Antibody Fv variants against a Sphingobacteriaceae TROVE domain-containing protein

A helical tyrosine, contacted by both antibody chains, marked the site on the target, a TROVE domain-containing protein from Sphingobacteriaceae. All structures and effects on binding described here were computed, and none was measured.

Target sequence: MKLSTVAKVIARQSPEAYRSAVKMCEPCITNPSVIPAIHKAIKETYPELDRTDESILFAATVYTAYSPACLLASGVDRAPNGIRKVMCEVMGWQDAPVCNYYADLGRAYIKGAKFKERVSSILLGFQQFSVRSNQIELF

Starting Fv: VH: QVQLQESGPGLVKPSETLSLTCTVSGFSVSDDDWHWVRQAPGKGLEWLGVIETKGDTTYNTPFTSRLTISVDTSKNQFSLKLSSVTAADTAVYYCARTDYGTFRHWGQGTLVTVSS VL: EIVLTQSPDFQSVTPKEKVTITCRASQSVSHYFHWYQQKPDQSPKLLIKHADELESGIPSRFSGSGSGTDFTLTINSLEAEDAATYYCQQSYNGRYTFGQGTKLEIK

Co-folded model of the target and the binder:
């Protein structure tokens, strides 16, 4: 069964569930120039994290704000190249697939209350950059 | 610097409740995920369960009917109660903290013997 | 219920040799897979996280590989201090399982 058929069924049979899912997929921040400040906030807030743990938190935080669908589900559209390029520049990563690797690790961790709170705590400081007037929401 | 220390009686009678406390220092007990892991003499590590930051617990399947993990924020402690113990529950009990799915911080372990 | 099976259970090795320990998961755990060292009367010590990432402060002679169901811990040029029991561990979906352990002794 195709996902597009399932989505059409949900949109008709449960429009509230469909609208909620659409909202979960919408980015809150789109300007890539905010990404370096997000990384700086992570390093200042969680200076004890080693490079790997820092990378996982960074990728999950950026994807939560810029491309939440990529974090919430597998096999969906990749985060835009402009976002991943800045992530790579900030972290010294060799190419965009590295962003996806760390985000994939973060996908399981974002379900846990501790990791979700870290992401939420960081993003709370960036509400003024939201393209929506709402507070940046966590999954 | 996070430090964990187990405390409790080293001897428990069969059919009674094993009760242990882990004292956390260097970190707030309400801000992390806290585990109990045990190791029977000469045997491997066995995960018992976790209590998460919001109080949600997950227990390993064999222990779901006997195990309770709880938090006391005023003392910065979390606790284990294992009811109806038998000789098979004799083990070194560790409290531990996970981050990113890994057990990086452990207590020193305390031996609990179940015997008449 | 994810079961981790290590191989071998026991190995006696000569210093400077390369040691390989394997661990198989009963179902895929992706990269949520980790390795520990435990010496007698001590708490376990994290060596490798996420299958292949070396924990800070661990000597570079330790390495890990694999994903999904088949994982390997390698010790290049074994040192006497590496005599210990080694455990694999998975953290898939908020549940935790350890392998049965592999005891290494120095010959």
């Amino acid at each position: 069964m195709k996902l597009s058929t399932v989505a059409k069924v949900i949109a008709r049979q449960s429009p509230e569930a469909y609208r909620s899912a659409v909202k979960m997929c919408e980015p809150c921040i789109t300007n890539p120039s905010v990404i370096p400040a997000i990384h700086k906030a992570i390093k200042e807030t969680y200076p004890e994290l080693d490079r790997t743990d820092e990378s996982i938190l960074f990728a999950a935080t950026v994807y939560t704000a810029y491309s939440p669908a990529c974090l919430l589900a597998s096999g969906v559209d990749r985060a835009p190249n402009g976002i991943r390029k800045v992530m790579c520049e900030v972290m010294g990563w060799q190419d965009a697939p590295v962003c996806n690797y760390y985000a994939d690790l973060g996908r399981a961790y974002i379900k846990g209350a501790k990791f979700k709170e870290r992401v939420s705590s960081i993003l709370l400081g960036f509400q003024q950059f939201s393209v929506r007037s709402n507070q940046i929401e966590l999954f | 610097q996070v430090q964990l220390q187990e405390s409790g009686p080293g001897l428990v009678k069969p059919s009674e409740t094993l009760s242990l406390t882990c004292t956390v220092s260097g970190f707030s007990v309400s801000d992390d995920d806290w585990h109990w892991v045990r190791q029977a003499p000469g045997k491997g590590l066995e995960w018992l369960g976790v209590i998460e930051t919001k109080g949600d617990t997950t227990y390993n399947t064999p222990f779901t009917s006997r195990l309770t993990i709880s938090v006391d924020t005023s003392k910065n402690q979390f606790s284990l109660k294992l009811s109806s113990v038998t000789a098979a529950d004799t083990a070194v009990y560790y409290c531990a903290r996970t981050d990113y799915g890994t057990f990086r911080h452990w207590g020193q372990g305390t031996l609990v013997t179940v015997s008449s | 219920e994810i079961v981790l099976t290590q191989s071998p259970d026991f190995q006696s090795v000569t210093p400077k040799e390369k040691v390989t320990i394997t661990c198989r998961a009963s179902q895929s755990v992706s990269h949520y897979f980790h390795w520990y060292q435990q010496k007698p009367d001590q708490s376990p010590k994290l060596l490798i996280k996420h299958a292949d990432e070396l924990e800070s402060g661990i000597p570079s002679r330790f390495s890990g590989s694999g994903s999904g169901t088949d994982f390997t811990l390698t010790i290049n040029s074994l040192e006497a201090e590496d005599a210990a029991t080694y455990y694999c561990q998975q953290s898939y979906n908020g549940r935790y399982t350890f392998g049965q352990g592999t005891k290494l002794e120095i010959k």

Numbering is sequential along each chain, and binder residues are labelled heavy or light. In the starting model, that tyrosine, target Tyr109, met heavy Tyr100, light Tyr32 and light His50. Target Lys114 and Arg118 formed a basic patch facing the heavy chain, while target Asp50 and Asp53 formed an acidic one. Each variant was compared with the reference, the best design up to that point, beginning with the starting Fv.

1. Heavy Asp31 to Ile, in CDR-H1, gave a weaker binder than the reference by the model's reckoning. The aspartate had only grazed target Lys114, and the variant could not be placed reliably on the target. A negative charge near the basic patch may have helped even without close contact.

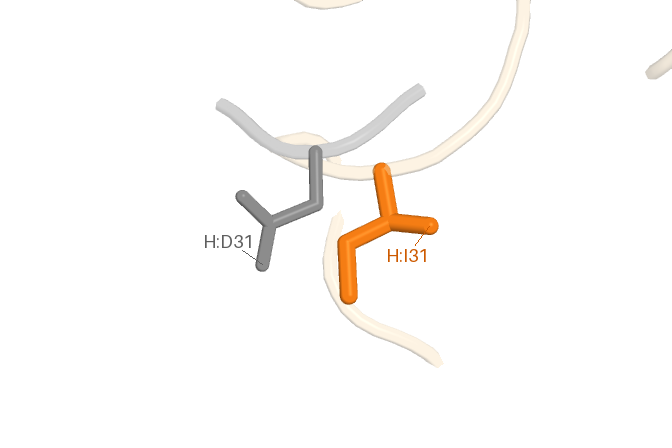
Heavy Asp31 to Ile, with the old side chain gray and the new one orange; target residues, blue in close-ups, were too distant to draw here. These views use one predicted model apiece and draw its polar contacts as dashes; the description keeps to bonds found in a majority of the models.

2. When light Ser91 to Val was made in CDR-L3, the reference remained the better predicted binder. The serine had made no consistent contact with the target, and the variant's placement was uncertain, so the contacts did not explain the loss.

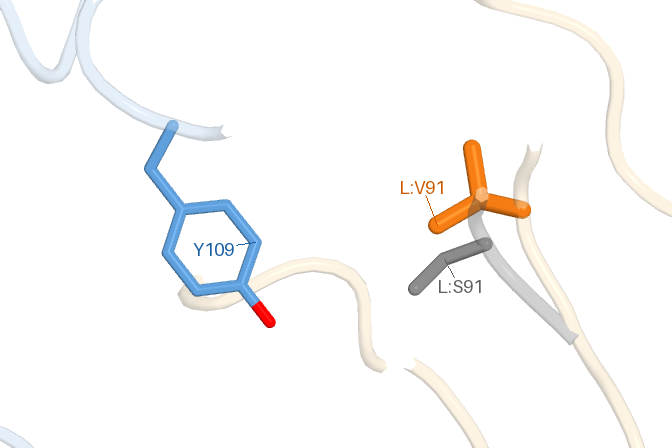
Light Ser91 to Val, overlaid on the reference pose, with target Tyr109.

3. Heavy Arg97 to Lys, in CDR-H3, left the Fv a weaker binder in the prediction. The arginine had sat close to target Lys114 and Arg118, both positive like itself. Lysine kept that charge but gave no dependable binding pose, suggesting that arginine's shape or hydrogen bonding mattered.

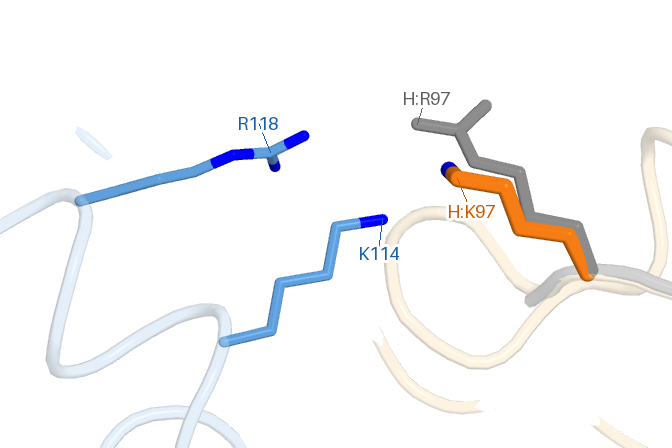
Heavy Arg97 to Lys, overlaid on the reference pose, with target Lys114 and Arg118.

4. Heavy Arg97 to His was expected to weaken binding. A mostly neutral histidine should have eased repulsion from the basic patch, yet no convincing complex emerged. Since lysine also fared worse, the arginine may have supported the conformation of CDR-H3.

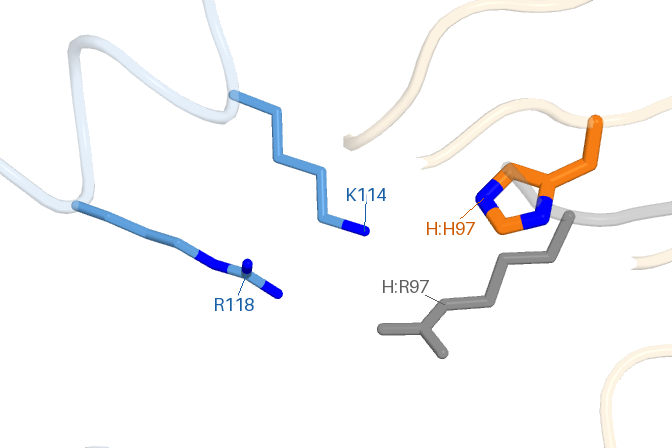
Heavy Arg97 to His, with target Lys114 and Arg118.

5. With heavy Gly101 to Ala in place, the Fv underperformed the reference in modelled binding. This CDR-H3 glycine had just brushed target Tyr109, and the alanine variant had no trustworthy pose. The loop may have lacked room for a methyl group, or needed backbone angles that favor glycine.

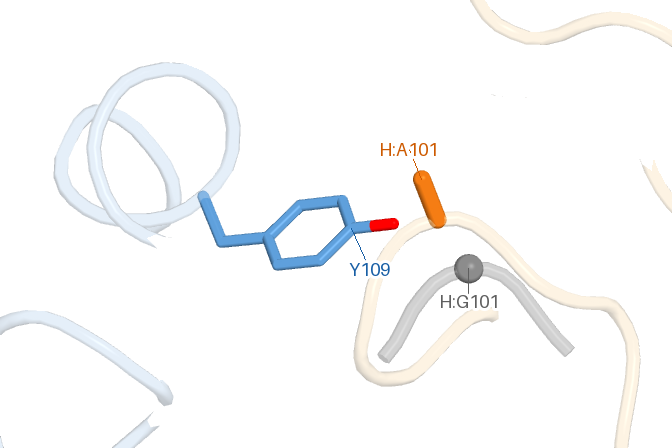
Heavy Gly101 to Ala, beside target Tyr109.

6. For heavy Asp99 to Gln, in CDR-H3, predicted binding deteriorated. The aspartate had formed salt bridges with target Lys114 and Arg118, and without it the Fv's position became doubtful. Glutamine can form hydrogen bonds but is uncharged, so it probably could not replace that pairing.

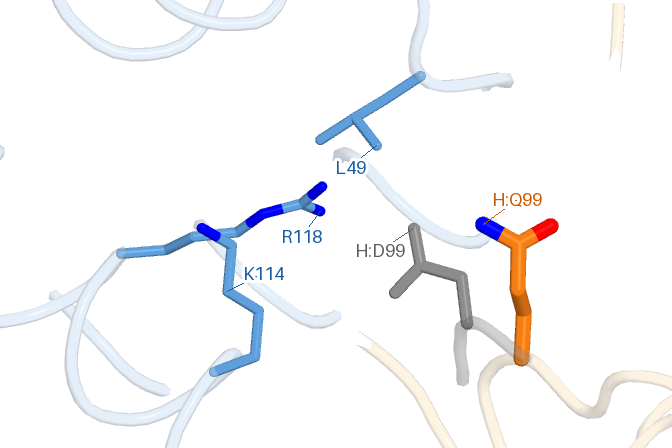
Heavy Asp99 to Gln, with target Leu49, Lys114 and Arg118.

7. Heavy Thr98 to Glu in CDR-H3, together with light Glu53 to Trp in CDR-L2, gave a weaker computed binder than the reference. The threonine's backbone had hydrogen-bonded to target Lys114, while light Glu53 had hydrogen-bonded to target Thr52 and Tyr101. The variant yielded no reliable complex, and neither mutation could be blamed separately.

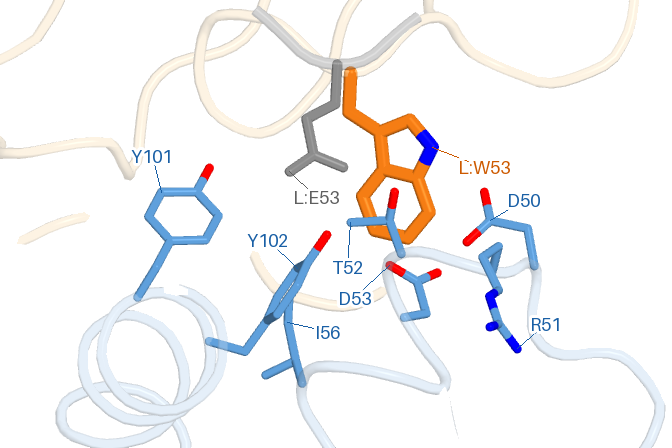
Light Glu53 to Trp, overlaid on the reference pose, with target residues including Thr52, Tyr101 and Tyr102.

8. After heavy Asp32 to Ile, in CDR-H1, the reference was still predicted to be the better binder. The aspartate had lain against target Lys114 and formed a salt bridge with it. The isoleucine variant could not be positioned with confidence, plausibly because a hydrocarbon side chain offered the lysine no countercharge.

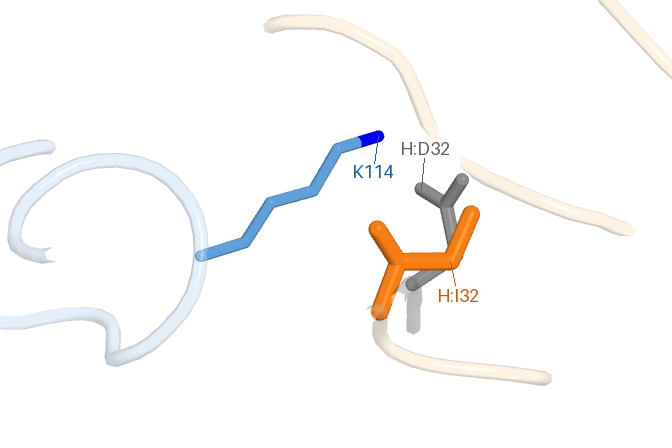
Heavy Asp32 to Ile, overlaid on the reference pose, with target Lys114.

9. Heavy Asp99 to Trp left the Fv a weaker predicted binder. A bulky, neutral ring replaced the acid that had paired with target Lys114 and Arg118, and the binding pose was unresolved. With glutamine and tryptophan both unfavorable, the missing charge was the likeliest common cause.

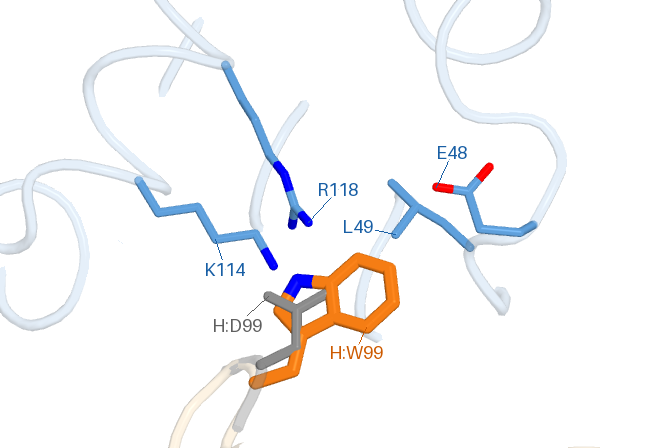
Heavy Asp99 to Trp, with target Glu48, Leu49, Lys114 and Arg118.

10. Heavy Tyr100 to Phe, in CDR-H3, was expected to strengthen binding. Removing the hydroxyl cost a hydrogen bond to the backbone of target Asp53. The ring still nestled against target Asp53, Ile56, Tyr109 and Phe115 and now reached Leu49 as well, while the backbone hydrogen bond to target Tyr109 survived. This largely nonpolar pocket apparently suited a plain ring better. The variant became the reference.

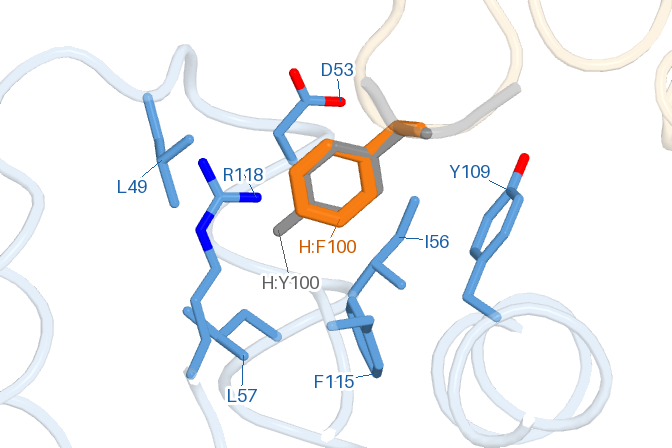
Heavy Tyr100 to Phe, among target residues including Leu49, Asp53, Ile56, Tyr109 and Phe115.

11. With heavy Asp31 to Tyr in place, the Fv roughly matched the reference in predicted binding. Either residue only skimmed target Lys114, though heavy Thr53 lost its packing against that lysine. Charge therefore seemed dispensable here, and isoleucine's earlier cost may instead have reflected its branched shape or the different background. The mutation was not kept.

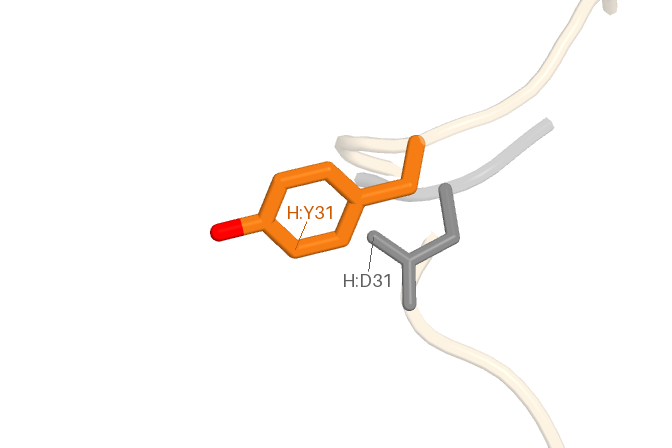
Heavy Asp31 to Tyr, with no target residue near enough to draw.

12. For light His31 to Ala, in CDR-L1, computed binding stayed about the same. Histidine and alanine each made only glancing contact with target Leu105, so the ring probably contributed little in this background. The reference kept its histidine.

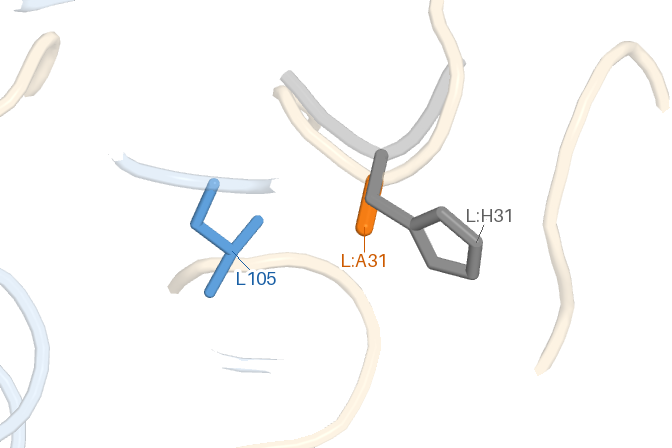
Light His31 to Ala, near target Leu105.

13. Light Asp52 to Ile with light Glu53 to Met, both in CDR-L2, gave a stronger binder than the reference by the model's reckoning. Light Ile52 rested against target Tyr101, which the aspartate had scarcely reached. Light Met53 packed against target Thr52 and Tyr101 in place of the glutamate's hydrogen bonds. Elsewhere, light Ser30 gained a hydrogen bond to target Asp104, light Lys49 a salt bridge with target Asp53, and light His50 contact with target Ile56, while light Tyr32 lost its hydrogen bond to the backbone of target Leu105. Nonpolar packing and less negative charge near the acidic patch may both have helped, but neither mutation was tested alone. Both were carried forward.

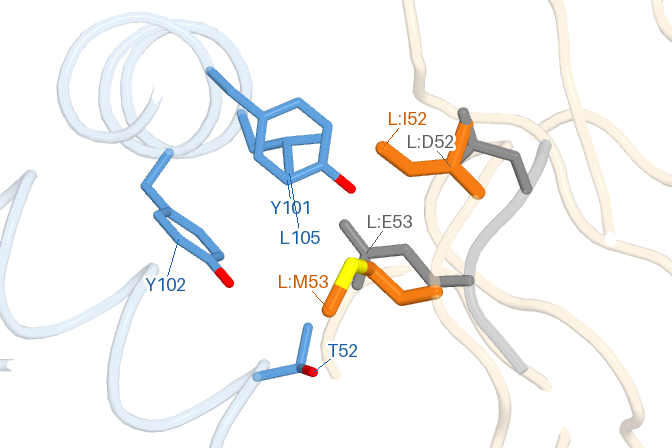
Light Asp52 to Ile and Glu53 to Met, with target Thr52, Tyr101, Tyr102 and Leu105.

14. When heavy Thr53 to Trp was made in CDR-H2, the reference remained the better modelled binder. Tryptophan kept the threonine's contact with target Lys114 and extended to target Glu117, and the backbone of heavy Asp31 gained a hydrogen bond to that lysine. However, heavy Asp32 no longer packed against target Lys114, nor heavy Lys54 against target Ala113. The large ring may have displaced its neighbors.

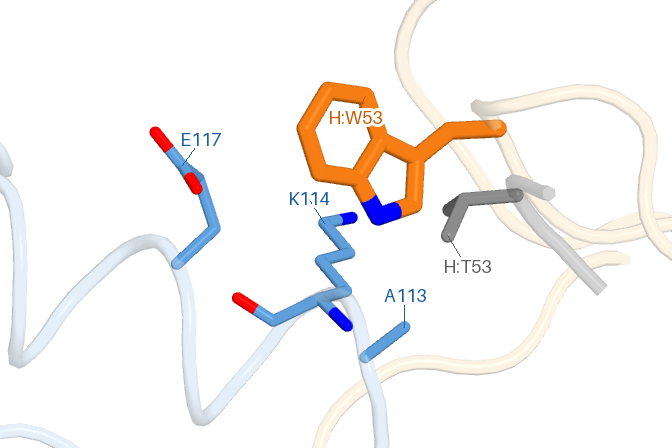
Heavy Thr53 to Trp, with target Ala113, Lys114 and Glu117.

15. Light Tyr32 to Phe, in CDR-L1, left the Fv a weaker binder in the prediction. The tyrosine had hydrogen-bonded to the backbone of target Asp104 and Ala108 and lain against Leu105 and Ala108. Phenylalanine contacted target Ala108 and Tyr109 without those bonds. The hydrogen bond from light Ser30 to target Asp104 also disappeared, as did packing between heavy Asp32 and target Lys114. A ring here seemingly needed its hydroxyl to offset its bulk.

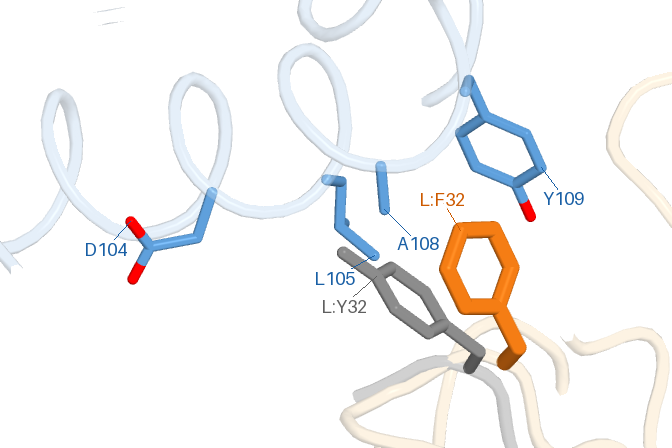
Light Tyr32 to Phe, with target Asp104, Leu105, Ala108 and Tyr109.

16. Light Tyr32 to Val was expected to strengthen binding by a large margin. Valine gave up the tyrosine's hydrogen bonds and sat against target Tyr109, and light Ser30 again lost its bond to target Asp104. In exchange, light Tyr92 met target Ala108, heavy Glu52 packed against target Ala113 and hydrogen-bonded to its backbone, and heavy Arg97 was no longer close to target Arg118. Since phenylalanine also lacked the hydroxyl, the gain probably came from valine's smaller size, which may have let both chains settle against the target. This variant became the reference.

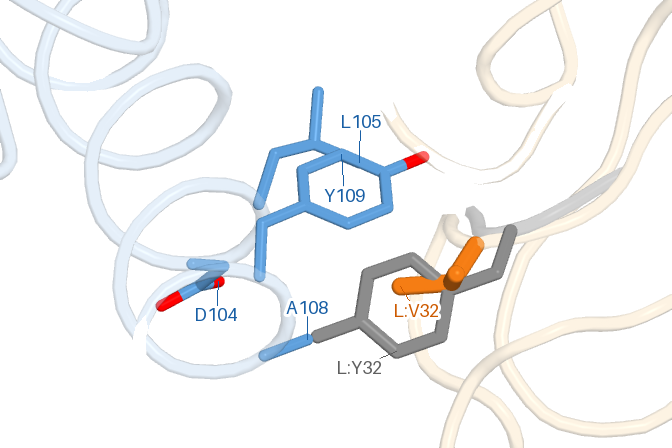
Light Tyr32 to Val, with target Asp104, Leu105, Ala108 and Tyr109.

17. With light Gly94 to Tyr in place in CDR-L3, the Fv about matched the reference in computed binding. The glycine had made no lasting target contact, whereas tyrosine lay against target Lys111 and Gly112. This added packing brought no clear benefit, perhaps because it was peripheral, and the mutation was not kept.

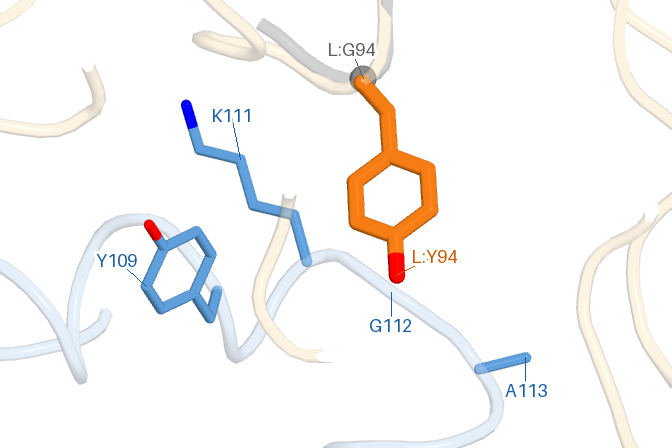
Light Gly94 to Tyr, with target Tyr109, Lys111, Gly112 and Ala113.

The best design overall was variant 16, which combined heavy Tyr100 to Phe with light Tyr32 to Val, Asp52 to Ile and Glu53 to Met. It was predicted to bind far better than the starting Fv, and its interface was modelled with confidence.

Final Fv: VH: QVQLQESGPGLVKPSETLSLTCTVSGFSVSDDDWHWVRQAPGKGLEWLGVIETKGDTTYNTPFTSRLTISVDTSKNQFSLKLSSVTAADTAVYYCARTDFGTFRHWGQGTLVTVSS VL: EIVLTQSPDFQSVTPKEKVTITCRASQSVSHVFHWYQQKPDQSPKLLIKHAIMLESGIPSRFSGSGSGTDFTLTINSLEAEDAATYYCQQSYNGRYTFGQGTKLEIK

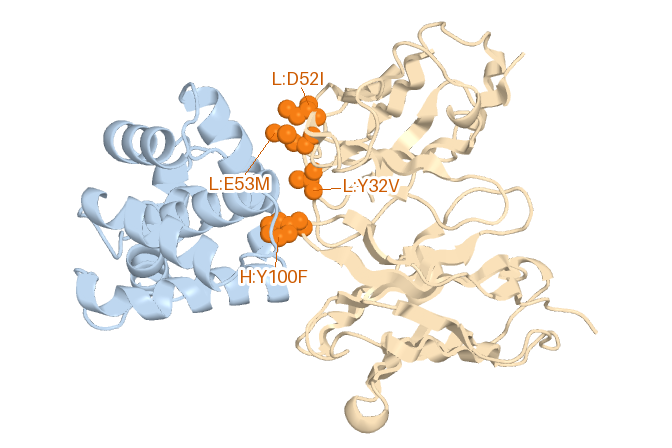
The whole final complex, with the target pale blue, the binder pale orange and the side chains that differ from the start as orange spheres.

Against this target, the predictions favored nonpolar side chains fitted to the helical surface. Phenylalanine at heavy position 100 suited the pocket lined by target Leu49, Ile56 and Phe115. A compact valine at light position 32, against target Tyr109, was much preferred to either aromatic residue tested. Light Ile52 and Met53 were favored as a pair over acids beside target Tyr101.

At the basic patch, the predictions favored keeping acids: heavy Asp32 opposite target Lys114, and heavy Asp99 opposite target Lys114 and Arg118. Light Lys49 and heavy Arg104 supplied countercharges to the acidic patch, though neither was varied. The predictions disfavored removing either of those aspartates, replacing heavy Arg97 despite its like-charged neighbors, enlarging heavy Gly101 or Thr53, and placing branched nonpolar residues at heavy position 31 or light position 91. Overall, they favored paired charges and close nonpolar fit over simply adding contacts.